# Fitting a nanobody to a KTSC domain

A tryptophan on a helix, the only one in the sequence, marks this site on a KTSC domain-containing protein from Paenibacillus. Hydrophobic and aromatic residues lie nearby on strands and loops, along with a few positive charges. Nothing here has been assayed: all structures and effects on binding are a model's predictions.

Target sequence: MTIIPIISRQIAFAKFESQTGEFSVYYHTGKVENYTGFNLEDIQALWDSANRYDTLMRLTESRRLPQTTPT

Starting nanobody: QVQLVESGGGLVQAGGSLRLSCAVSGRTSSNAIFGWFRQAPGKEREFVATIFKPRGSKLYADSVKGRFTISRDTAKNMVFLQMNSLKIEDTALYYCAVLNINYDYSSGDLTYKYYWGQGTQVTVSS

Numbering is sequential along each chain and follows no antibody scheme. Each trial makes one replacement in the template, meaning the best design so far, and is compared with it.

## Trial 1: Y114H

In the binder's CDR3, Y114 rests against target H28 and hydrogen-bonds to it. What does histidine do here?

Result: Predicted affinity is about the same, and the template stays. H114 keeps the hydrogen bond without the packing, and binder F37 loses touch with target I7. Neither lost contact seems essential.

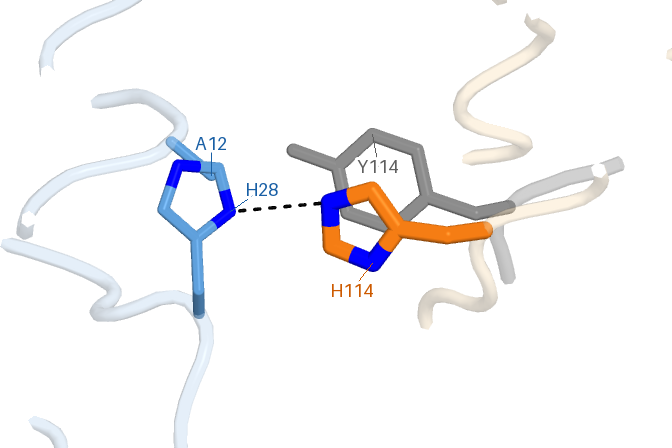
Y114H beside target A12 and H28, with the old side chain gray, the new one orange and target residues blue. In every panel, a dashed line is a polar contact in that particular model; the text goes by what most predictions agree on, which may be fewer bonds.

## Trial 2: F52W

The binder's F52, in CDR2, lies against target I3, P5 and W47. How does tryptophan compare?

Result: Computed binding goes down, so F52 is retained. The model cannot place this variant reliably, leaving no contacts to interpret. The larger ring may fit poorly among those target side chains.

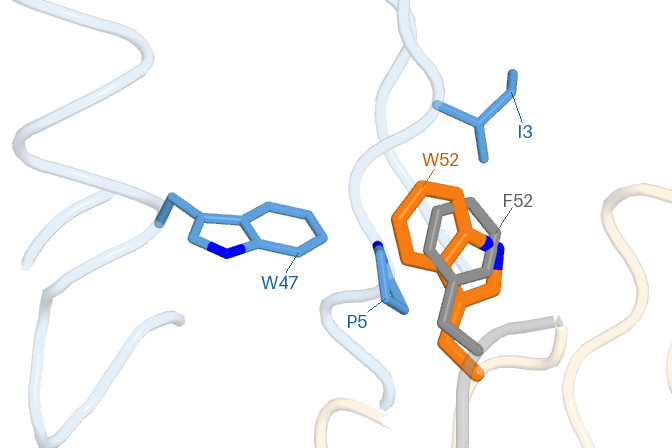
F52W with target I3, P5 and W47.

## Trial 3: L59R

Binder L59, also in CDR2, touches target P5 and R52. What happens when it becomes arginine?

Result: By the model, the variant is about as likely to bind, and it is set aside. R59 loses P5 but still lies against target R52, despite their like charges. Its long, flexible side chain may supply some of leucine's nonpolar surface.

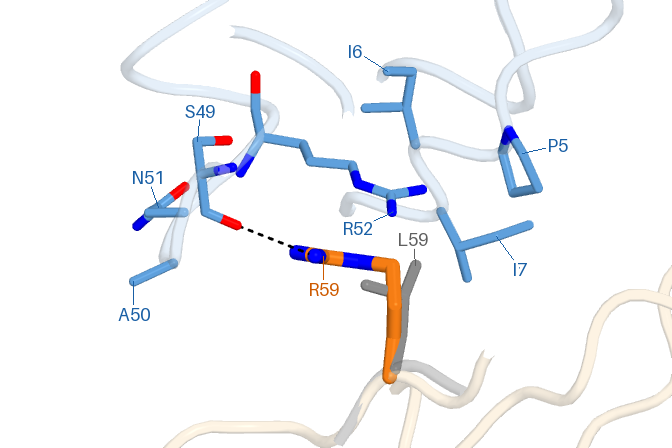
L59R among target residues including P5, I7 and R52.

## Trial 4: R55Y

R55 in the binder's CDR2 leans on target W47. What is the effect of tyrosine?

Result: Computed binding holds roughly steady, and the template is unchanged. Y55 makes no lasting target contact, while binder L59 picks up target I6. This suggests that arginine's contact with W47 brings little net benefit.

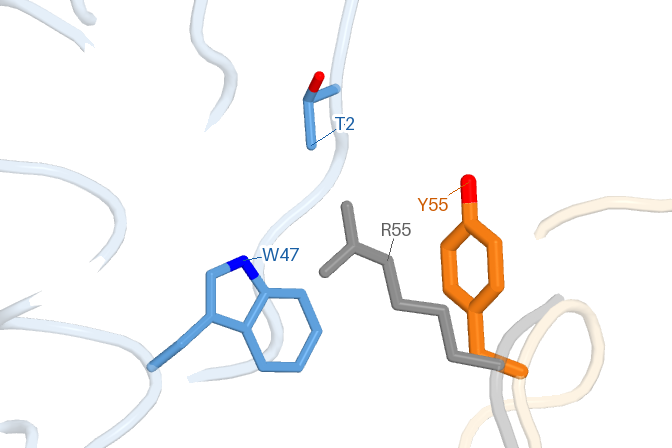
R55Y with target T2 and W47.

## Trial 5: D109G

The binder's D109, in CDR3, has no consistent contact with the target in this template. Does a replacement with glycine matter?

Result: Predicted affinity hardly moves, so D109 stays. Glycine makes no stable contact either, which probably explains why removing the side chain is tolerated.

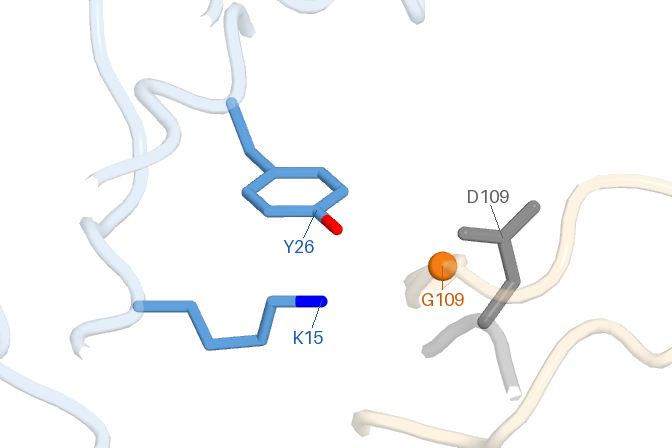
D109G with target K15 and Y26.

## Trial 6: L110Q

Next along CDR3, binder L110 meets target F13, K15 and Y26. How does glutamine fare?

Result: The variant is less likely to bind, by the model, and is dropped. No dependable arrangement of the complex emerges. A polar amide is plausibly a poor substitute for leucine against aromatic rings and the hydrocarbon part of a lysine.

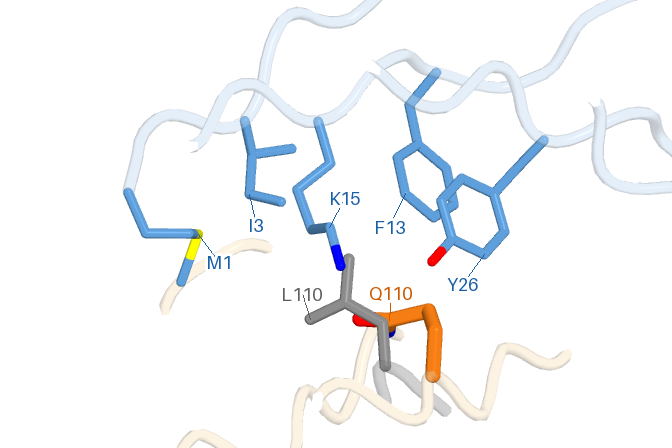
L110Q with target M1, I3, F13, K15 and Y26.

## Trial 7: I33V

In CDR1, binder I33 sits against target P5 and I7. What follows from a change to valine?

Result: Predicted affinity increases, and I33V enters the template. V33 touches the same residues, while binder Y112 loses its contact with target Y26. These contacts do not explain the gain, though a side chain shorter by one carbon may fit more easily.

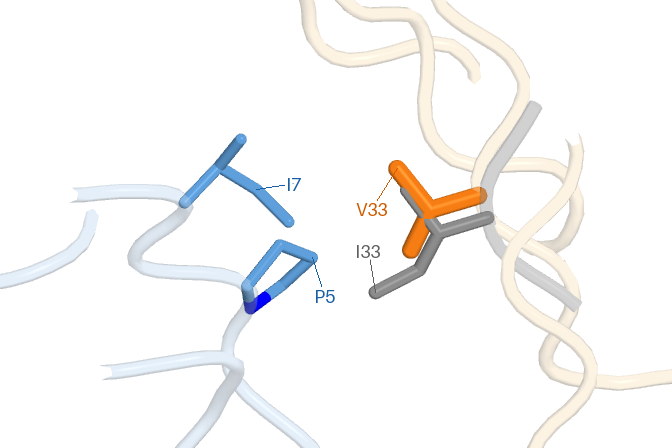
I33V with target P5 and I7.

## Trial 8: Y112F

Binder Y112, in CDR3, contacts target F13 and hydrogen-bonds to the backbone of target Y27. What happens with phenylalanine, which lacks the hydroxyl?

Result: Computed binding goes up, and Y112F is carried forward with I33V. The hydrogen bond is gone, but the ring now nestles against target A12, F13 and H28. Broader packing, with no hydroxyl to accommodate, appears to outweigh the lost bond.

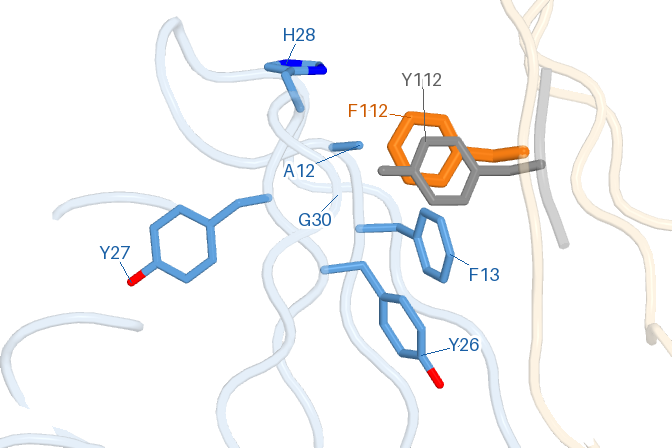
Y112F among target residues including A12, F13, Y27 and H28.

## Trial 9: R55N

The binder's R55 still rests on target W47. How does asparagine perform at this CDR2 position?

Result: By the model, this design is more likely to bind, and R55N joins the template. N55 only grazes W47, but binder S57 now lies against that tryptophan and hydrogen-bonds to target R52. Binder L59 gains contact with target I7 as binder F37 loses it. A short side chain may let CDR2 settle in a way that the bulkier arginine and tyrosine do not.

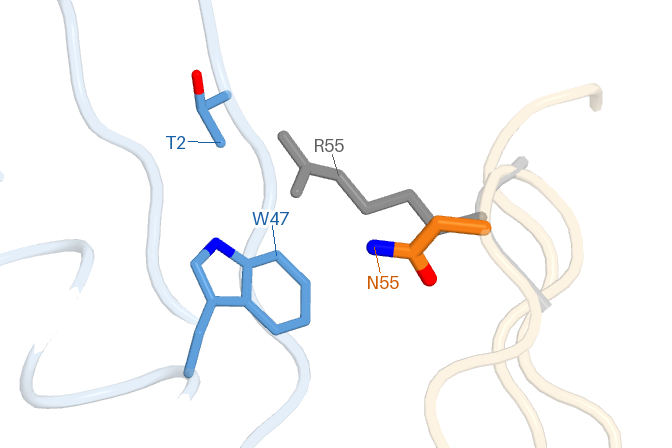
R55N with target T2 and W47.

## Trial 10: F52L

The ring of binder F52 continues to meet target I3, P5 and W47. What does leucine do in its place?

Result: Predicted affinity decreases sharply, and the template keeps F52. The model finds no trustworthy placement for the variant. Since leucine is also hydrophobic, shape probably matters here as well as nonpolar character.

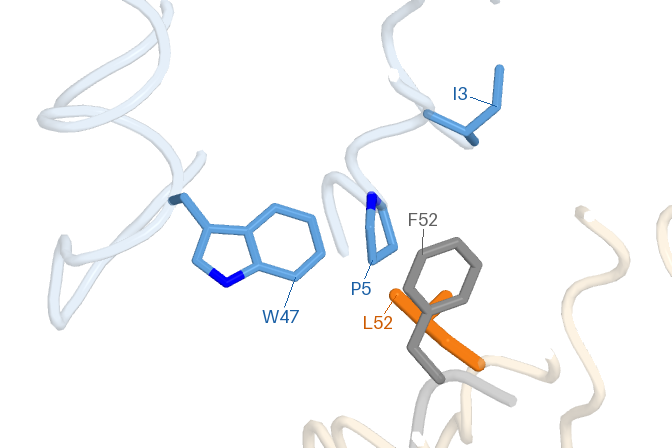
F52L with target I3, P5 and W47.

## Trial 11: L59E

In CDR2, binder L59 now touches target P5, I7 and R52. What is the effect of glutamate?

Result: Computed binding goes far down, so L59 stays. The complex is too uncertain to show any pairing with target R52. Glutamate may hold its charge too near the nonpolar P5 and I7, whereas the longer arginine, tolerated in an earlier template, could carry its charge farther out.

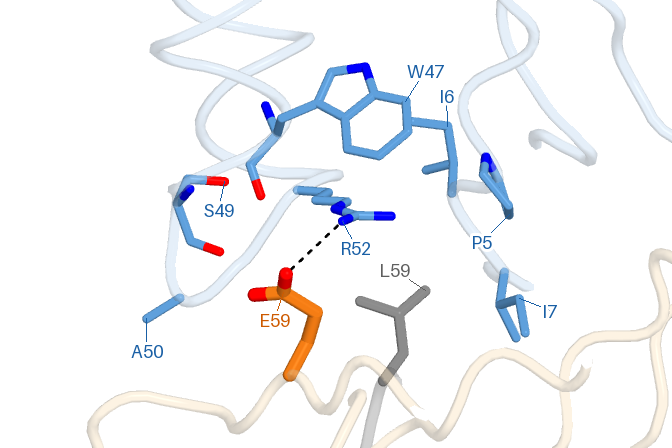
L59E among target residues including P5, I7, W47 and R52.

## Trial 12: S57D

Binder S57, in CDR2, contacts target W47 and hydrogen-bonds to target R52. How does aspartate compare?

Result: There is little change in predicted affinity, and the template keeps serine. D57 stays against W47 and forms a salt bridge with R52. The cost of drawing the charges away from water may cancel their attraction.

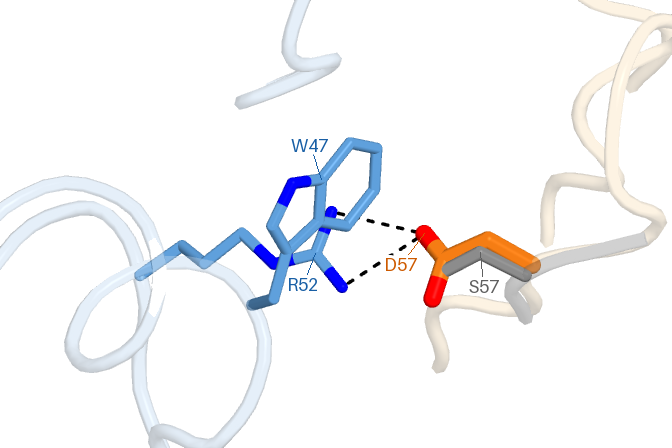
S57D with target W47 and R52.

## Trial 13: F52I

Binder F52 spans target I3, P5 and W47 from CDR2. What happens with isoleucine?

Result: The design is far less likely to bind, by the model, and is discarded. Its contacts cannot be assigned with confidence. Taken with tryptophan and leucine, this suggests a space suited to a flat ring of phenylalanine's size.

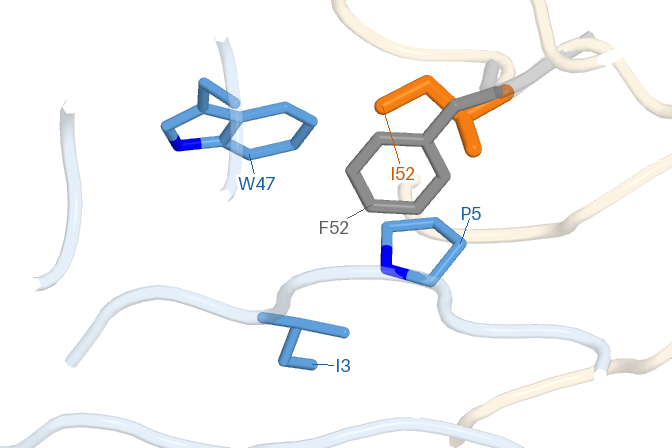
F52I laid onto the earlier design's pose, with target I3, P5 and W47.

## Trial 14: F112V

In CDR3, binder F112 lies against target A12, F13 and H28. How does valine fare there?

Result: A large decrease in predicted affinity leaves F112 in place. The model settles on no clear binding arrangement. Valine is probably too short to cover the surface that a phenylalanine or tyrosine ring reaches.

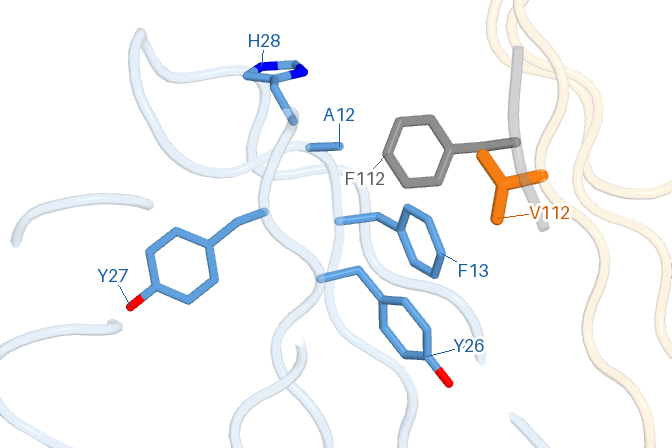
F112V with target A12, F13, Y26, Y27 and H28.

## Trial 15: N31R

The binder's N31, in CDR1, touches target I3. What follows from a replacement with arginine?

Result: Computed binding goes down steeply, and N31 is retained. Without a reliable structure, the cause is uncertain. A long, charged side chain may be hard to accommodate beside the nonpolar I3.

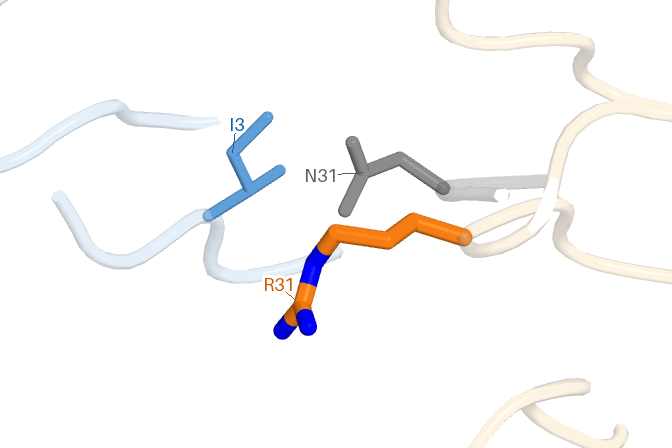
N31R with target I3.

## Trial 16: V33W

In the current template, binder V33 contacts target P5 from CDR1. What does tryptophan do here?

Result: Predicted affinity decreases greatly, so V33 stays. The variant has no well-defined position on the target. Crowding is a plausible cause, consistent with valine outperforming the larger isoleucine.

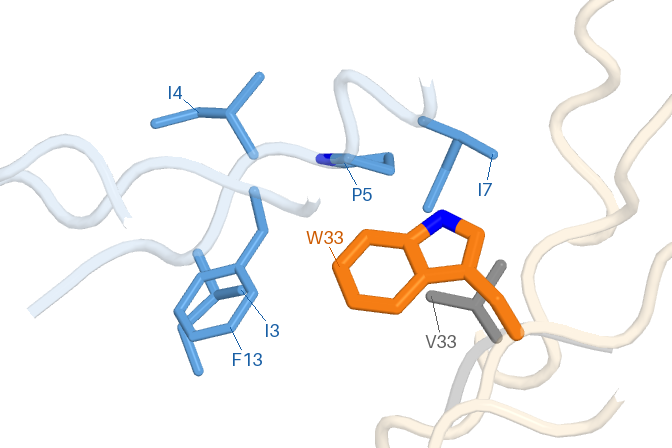
V33W with target I3, I4, P5, I7 and F13.

## The design with I33V/R55N/Y112F

The best design overall carries I33V/R55N/Y112F. By the model, it is far more likely to bind than the starting nanobody, and its interface is predicted with confidence.

Final sequence: QVQLVESGGGLVQAGGSLRLSCAVSGRTSSNAVFGWFRQAPGKEREFVATIFKPNGSKLYADSVKGRFTISRDTAKNMVFLQMNSLKIEDTALYYCAVLNINYDYSSGDLTFKYYWGQGTQVTVSS

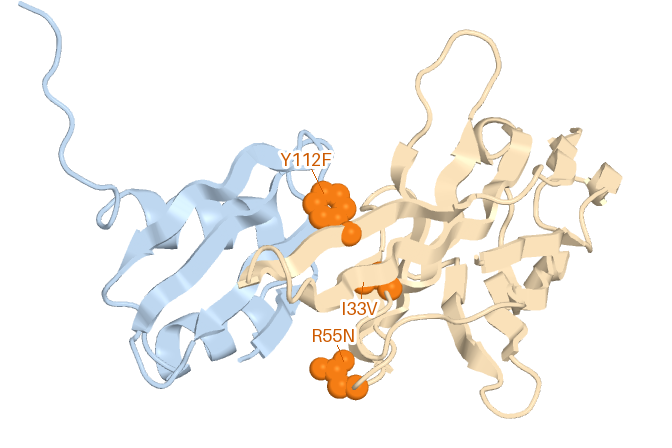
The whole final complex, with the target pale blue, the binder pale orange and the side chains of I33V/R55N/Y112F as orange spheres.

## What this target wants from a binder

The predictions favor closely fitted nonpolar side chains on two neighboring patches. Around target I3, P5, I7 and W47, they prefer phenylalanine at binder position 52, a small valine at 33 and leucine at 59, although arginine is tolerated there in the starting design. Binder F47 and T50, both untested, also cover target I7. Compact polar residues suit the surrounding binder positions: asparagine at 31 and 55, and serine or aspartate at 57.

Around target F13, the predictions favor leucine at binder position 110 and phenylalanine at 112, with either tyrosine or histidine at 114. In the final design, binder D109 forms a salt bridge with target K15 and a hydrogen bond with target Y26, so its earlier tolerance of glycine may no longer apply.

The model's results argue against tryptophan at binder positions 33 and 52, aliphatic replacements for the rings at 52 and 112, glutamine at 110, glutamate at 59 and arginine at 31. On this surface, predicted affinity seems to depend more on side-chain fit than on any single hydrogen bond or salt bridge tested.